# Side-chain replacements in a minibinder against a Bacteroidota thioesterase domain-containing protein

Target sequence (possibly one domain of the protein): MQEKTTKIIEGIKAVIGKEEQLSPSPFMNWLKPVAVAAEYGSLTFEYKIREEMTNPMGHLHGGVIAGIIDDIMGATVYSLEKSSYFVTVNLSVDYFAPAVLGDVIHATTKVVKEGKTVINVGCELWLPAKKRLLAKASSNLMRLH

Starting binder, 63 residues: MTEEEKRRKKGALLFMLAQFEAAFNAMGFSSEEIREKLREKAKEYFKELSDKDIDEVVDKILN

In silico complex, binder last:
Amino acid sequence: MQEKTTKIIEGIKAVIGKEEQLSPSPFMNWLKPVAVAAEYGSLTFEYKIREEMTNPMGHLHGGVIAGIIDDIMGATVYSLEKSSYFVTVNLSVDYFAPAVLGDVIHATTKVVKEGKTVINVGCELWLPAKKRLLAKASSNLMRLH
Amino acid sequence: MTEEEKRRKKGALLFMLAQFEAAFNAMGFSSEEIREKLREKAKEYFKELSDKDIDEVVDKILN
Repeated sequence: MQEKTTKIIEGIKAVIGKEEQLSPSPFMNWLKPVAVAAEYGSLTFEYKIREEMTNPMGHLHGGVIAGIIDDIMGATVYSLEKSSYFVTVNLSVDYFAPAVLGDVIHATTKVVKEGKTVINVGCELWLPAKKRLLAKASSNLMRLH
Repeated sequence: MTEEEKRRKKGALLFMLAQFEAAFNAMGFSSEEIREKLREKAKEYFKELSDKDIDEVVDKILN
């Protein structure tokens, strides 16, 4: 019942529905995320699939899917306002269904385990218009010290 | 800019600077060095925000 929050989560809420630059990384800005929801331990970002994100078959590239997931997982950990820097040490992605040019997709994260040394984060990538699960992922982020 | 737009820009800046602060801290910079580096980054990415607005966001990150 208690709704934990952080200054960063409140900041993300302020940009819900608006395209704002959220990352200093050129690659992550290239993804053009739009915040849809934010709460402690869970972010949802929206992405519109562009031609340069597709493979030769016209499907959203698996590498772009992995990049989206890695980006929002990192953002999720930053939003917890940990005093330490965490780095991704693995990323496992299961791919279930394609998305195509023009699709609007949602990535939603969930912190599964918030440990002192390791934070485990899950992520699901959905095509909401068709109620289709595109991918499911898990990652461990490790405290750097 | 409108107050709504300013609020959005400050929210986005807060999230961006948190990422920089985490990296600079891991690199071993002092608090004073990090403050100045964050202000430089804020001016680089959010040129439309005033120094006052930037300092308010930097203070939220560091305080």

The site comprised a helical surface, including target Ile8, Ile12, Ala75 and Tyr78, and loops bearing Lys18 through Pro24 and Tyr85. The binder met it mainly through helix 1, with help from Tyr45 in helix 2. All structures and effects on binding described here were computed by a structure prediction model, not measured in a laboratory.

(1) The first trial made the replacement A12H in helix 1, where the alanine lay against target Glu20. The variant ranked worse than the starting design and was dropped. It could not be placed reliably on the target, possibly because an imidazole ring needed more room than a methyl group.

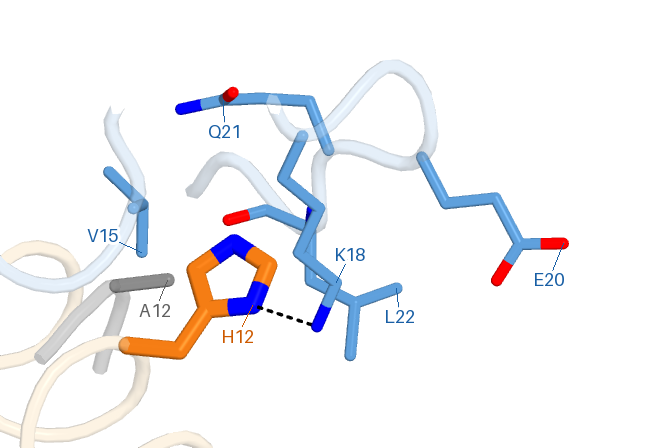
A12H near target Lys18, Glu20 and Leu22, with the old side chain gray, the new one orange and target residues blue. Each close-up shows one of several predicted models, with close polar atoms joined by dashes; only those that persist from model to model count as bonds in the text.

(2) F20L and A22I altered a phenylalanine resting on target Pro24 and an alanine facing target Tyr78 and Tyr85. The pair was predicted to be neutral and was not kept. Both new residues retained those partners, suggesting tolerance of aliphatic side chains, although binder Arg8 lost its salt bridge to target Glu20 and approached the like-charged Lys18.

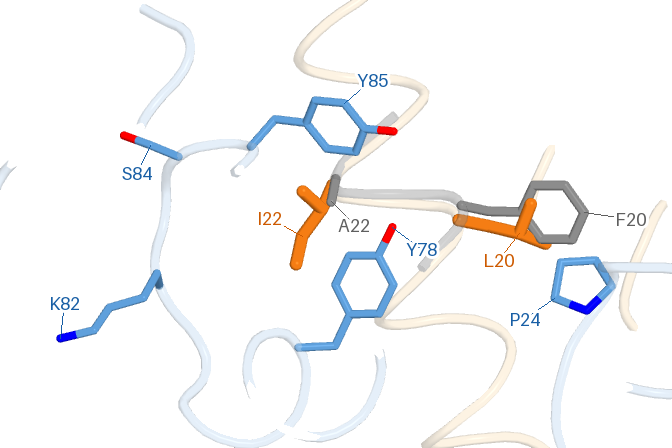
F20L and A22I with target Pro24, Tyr78 and Tyr85.

(3) G11H replaced a glycine that grazed target Gly11 and Val15. Q19L replaced a glutamine that hydrogen-bonded to the target Leu22 backbone and touched Tyr78. Together they ranked worse, leaving the starting design in place. No dependable binding geometry emerged; crowding by histidine or loss of the polar amide could have contributed.

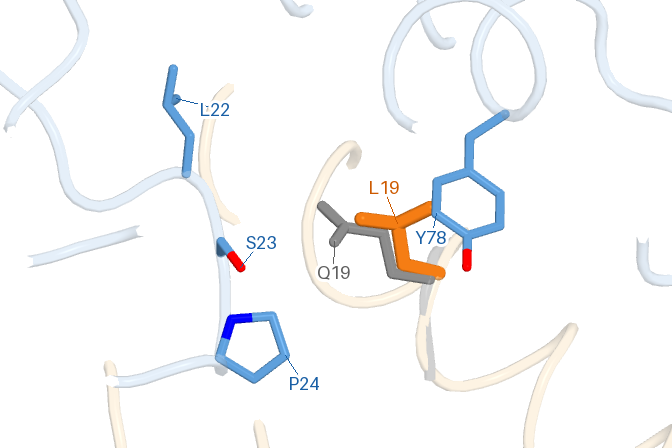
Q19L laid onto the earlier design's pose, beside target Leu22 and Tyr78.

(4) I61L changed a helix 3 isoleucine that had no consistent target contact. It ranked far better and became the best design so far. The leucine only brushed target Lys7 and Ile8, but binder Ala23 now met target Tyr85, and binder Asn25 hydrogen-bonded to the target Ser83 backbone. Moving the side-chain branch may have adjusted packing between the binder's helices, seating helix 1 more favorably.

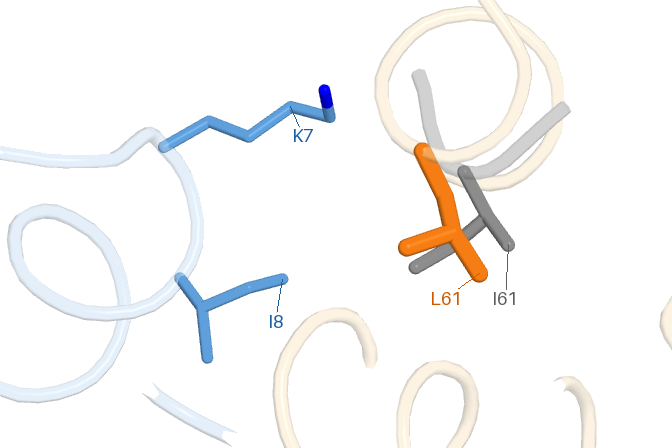
I61L with target Lys7 and Ile8.

(5) R8K was combined with Q19L. Binder Arg8 had lain along target Val15, Lys18 and Glu20, forming a salt bridge with the last, while Gln19 hydrogen-bonded to target Leu22 and Ser23 and touched Tyr78. The combination was predicted to be strongly deleterious, and its placement was uncertain. Since lysine preserved the charge, suspicion fell on Q19L, though that replacement was never tested alone.

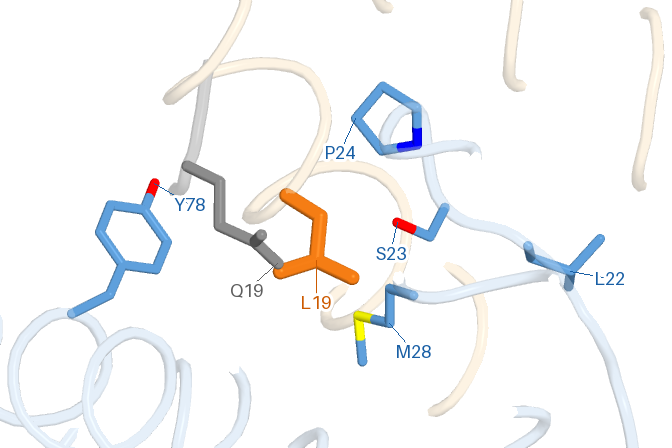
Q19L among target Leu22, Ser23, Pro24 and Tyr78.

(6) F20R and A22Y revisited the phenylalanine on target Pro24 and the alanine against target Tyr78 and Tyr85. This variant ranked far worse. Those contacts persisted, and Tyr22 added a hydrogen bond to the target Phe86 backbone, but binder Arg8, Ala12 and Ala23 lost packing against target Val15, Glu20 and Tyr85, respectively. Added bulk or charge may have displaced the helix.

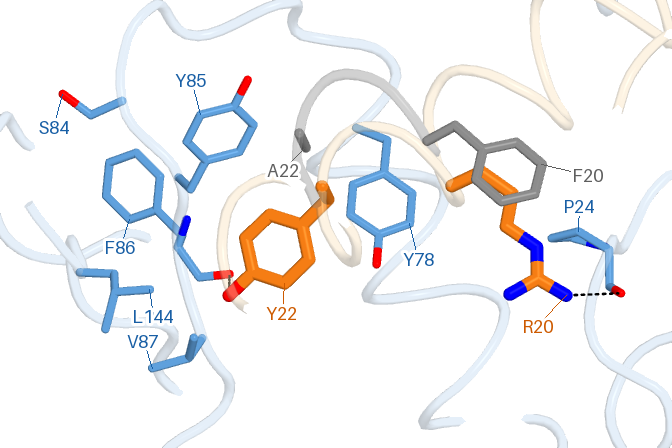
F20R and A22Y with target Pro24, Tyr78, Tyr85 and Phe86.

(7) A26Y replaced an alanine touching target Tyr85, and K60L a helix 3 lysine touching target Lys7. Predicted to be beneficial, both were carried forward. Tyr26 reached target Leu144 and His145 as well as Tyr85, which binder Ala22 no longer touched. Leu60 stayed against target Lys7 and hydrogen-bonded to it through its own backbone. Broader packing, removal of a positive charge beside a lysine, or both could explain the gain.

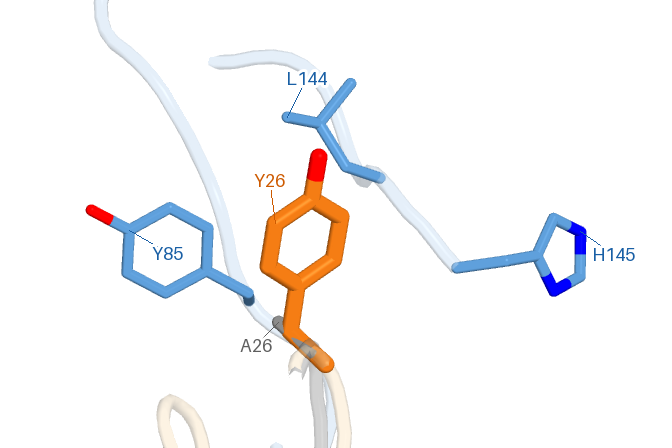
A26Y with target Tyr85, Leu144 and His145.

(8) M16L altered a methionine lying along target Gln21, Leu22 and Ser23, and L60E altered the leucine on target Lys7. The result ranked far worse than the best design so far. Leu16 lost target Gln21, and Glu60 scarcely reached Lys7 despite its complementary charge. Poorer packing at either position was a plausible cause.

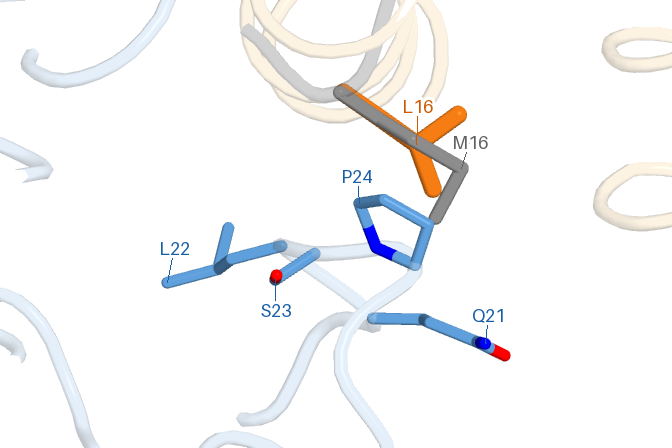
M16L beside target Gln21 through Pro24.

(9) F20Q and E21S replaced the ring on target Pro24 and a glutamate that skimmed target Ser83. The predicted effect was strongly deleterious. Gln20 still met Pro24, whereas Ser21 had no consistent partner. Despite new packing elsewhere, binder Met16 lost target Gln21, Tyr45 lost target Pro24, and Asn25 lost its hydrogen bond. A polar amide may have been a poor cover for the nonpolar proline ring.

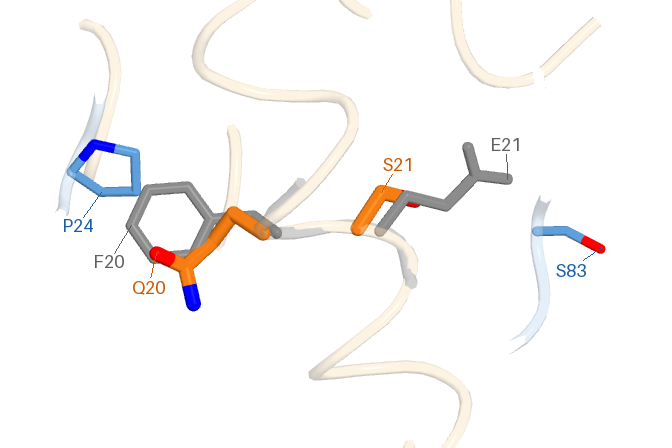
F20Q and E21S with target Pro24 and Ser83.

(10) R8N removed the arginine paired with target Glu20, while L14W enlarged a leucine set against target Lys7 and Ile8. The design ranked far worse. With no reliable arrangement of the complex, this trial could not separate the lost charge from the added bulk.

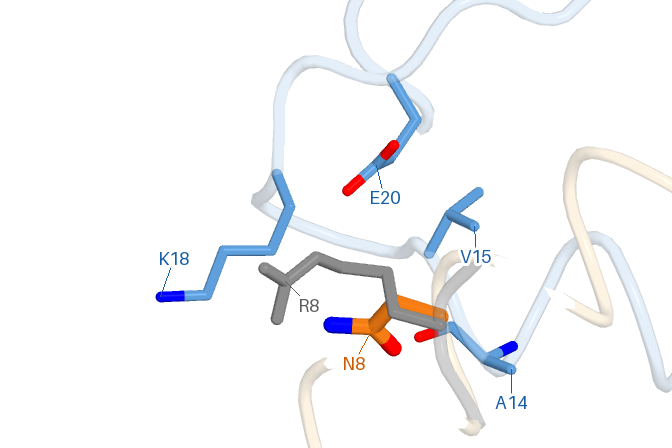
R8N laid onto the earlier design's pose, near target Val15, Lys18 and Glu20.

(11) F15L shortened the phenylalanine nestled among target Ile8, Ile12, Leu22 and Ala75, and Y45E replaced the tyrosine on target Gln21 and Pro24. These replacements were predicted to be highly deleterious. The binder had no well-defined position, perhaps because it had lost aromatic surface at both the hydrophobic patch and the adjoining loop.

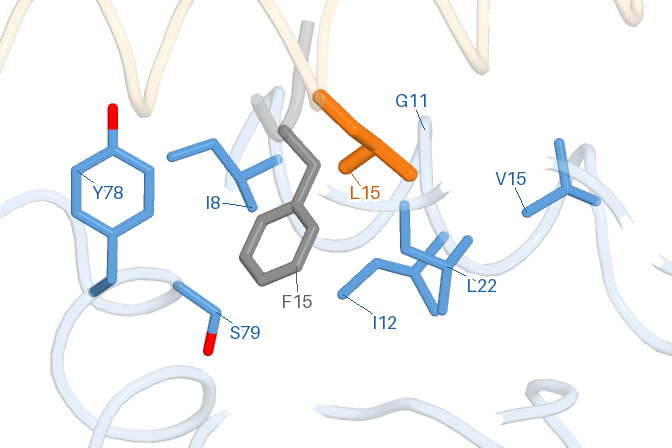
F15L among target Ile8, Ile12, Leu22 and Tyr78.

(12) L14W was tested alone, again replacing the leucine against target Lys7 and Ile8. It ranked far worse and gave no trustworthy placement. The indole was probably too large to fit against this target helix, which could also account for trial 10.

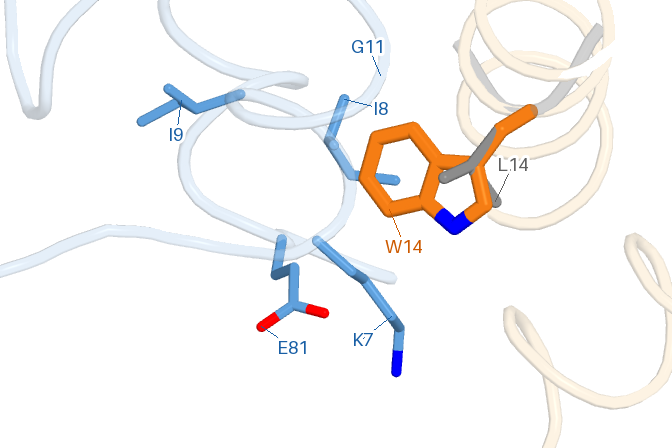
L14W laid onto the earlier design's pose, beside target Lys7 and Ile8.

(13) F15Y added a hydroxyl to the ring among target Ile8, Ile12, Leu22 and Ala75, and E21Y replaced the glutamate near target Ser83. The pair ranked far worse. Tyr15 additionally reached target Met28 and Tyr21 leaned on Ser83, but binder Arg8 lost some packing and Leu61 lost a backbone hydrogen bond to target Lys7. Burying a hydroxyl among nonpolar groups may have been costly, although its effect was not isolated.

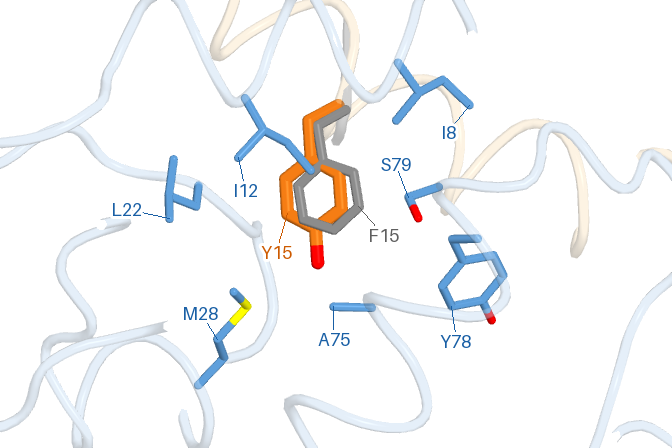
F15Y among target Ile8, Ile12, Leu22, Met28 and Ala75.

(14) R8P replaced the arginine spanning target Val15, Lys18 and Glu20, and A23L enlarged an alanine on target Tyr85. This design ranked better and became the best design so far. Pro8 touched only target Lys18, Leu23 remained on Tyr85, and binder Glu48 came near the like-charged target Glu20. These contacts did not explain the gain, though leucine may have covered the tyrosine ring more fully.

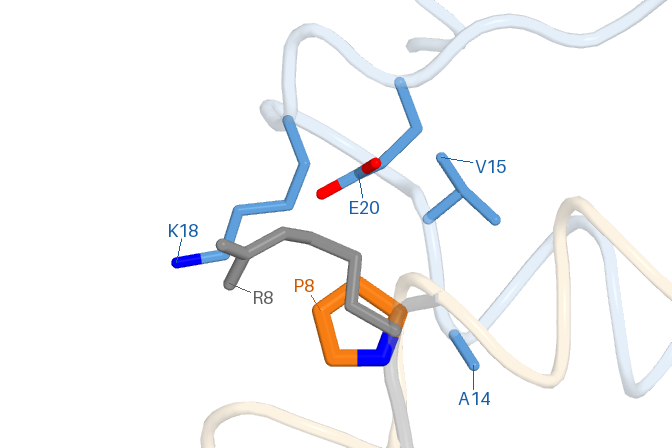
R8P with target Ala14, Val15, Lys18 and Glu20.

(15) M16I changed the methionine along target Gln21 through Pro24, and L61A trimmed the leucine whose backbone hydrogen-bonded to target Lys7. The combination was predicted to be deleterious. Ile16 kept the loop contacts, but binder positions 60 and 61 both lost their hydrogen bonds to target Lys7, suggesting that alanine supported helix 3 less well.

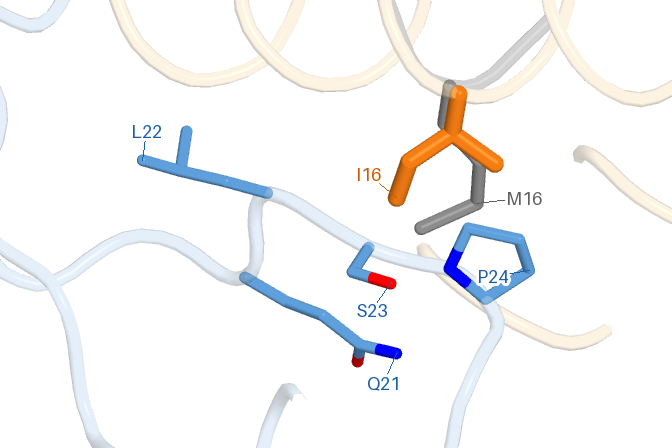
M16I beside target Gln21 through Pro24.

(16) Y26L replaced the tyrosine touching target Tyr85, Leu144 and His145. The ranking was essentially unchanged, and tyrosine was retained. Leucine reached the same residues, while binder Ala22 regained target Tyr85, implying that nonpolar bulk mattered more here than aromaticity.

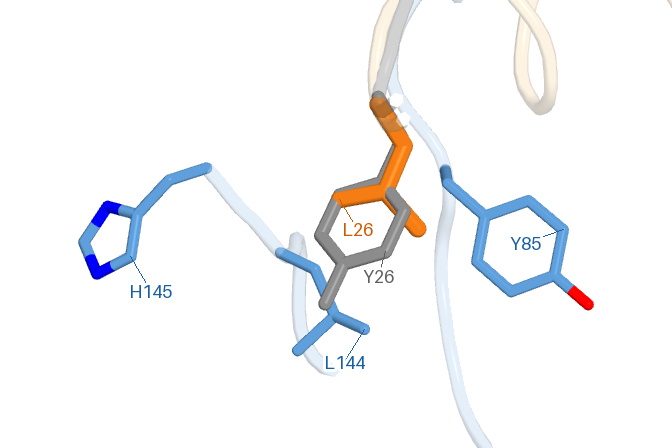
Y26L with target Tyr85, Leu144 and His145.

(17) Q19Y replaced the glutamine that touched target Tyr78 and hydrogen-bonded to the Leu22 backbone. It was predicted to be neutral and was not adopted. Tyr19 lacked the hydrogen bond but lay against target Pro24, Tyr78 and Tyr85, and binder Ala22 gained target Ser83 and Ser84. The added packing apparently offset the lost bond.

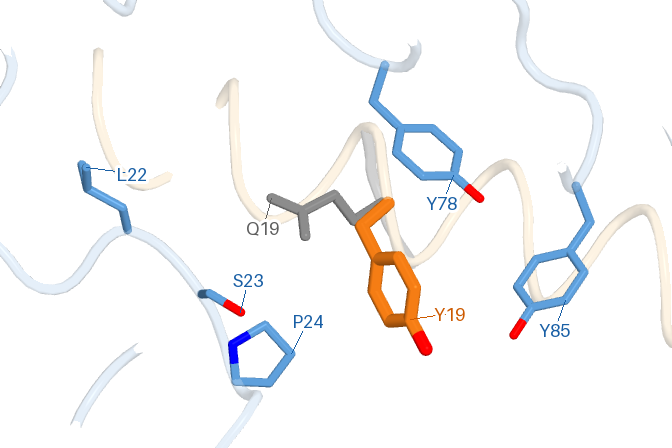
Q19Y among target Leu22, Pro24, Tyr78 and Tyr85.

The best design overall came from trial 14 and carried R8P, A23L, A26Y, K60L and I61L. It ranked far better than the starting design, with a confidently predicted interface.

Final binder sequence: MTEEEKRPKKGALLFMLAQFEALFNYMGFSSEEIREKLREKAKEYFKELSDKDIDEVVDLLLN

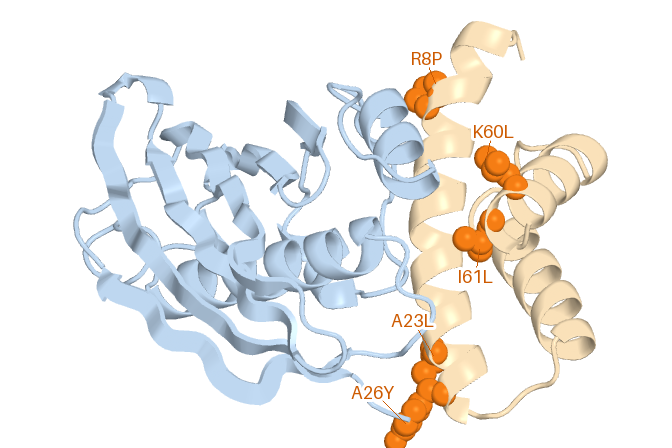
The final complex, with the target pale blue, the binder pale orange and side chains differing from the start as orange spheres.

The predictions favored a largely nonpolar helix 1 face, with Phe15 in the target's Ile8, Ile12, Leu22 and Ala75 patch, Leu14 beside target Lys7 and Ile8, and Met16 along target Gln21 through Pro24. Target Pro24 was covered by binder Tyr45 and by phenylalanine or leucine at position 20. Binder position 19 accepted glutamine or tyrosine. Around target Tyr85, the favored designs carried Leu23 and either tyrosine or leucine at 26. Near target Lys7 they carried leucines at 60 and 61, the latter being the only gain traced to a single replacement. The binder Arg8 salt bridge was dispensable, with Lys9 still paired to target Glu20.

The predictions disfavored histidine at binder position 12 and tryptophan at 14. On the weaker evidence of paired replacements, they also argued against leucine or tyrosine at 15, branched residues at 16, leucine at 19, polar residues at 20, glutamate at 45 or 60, and alanine at 61.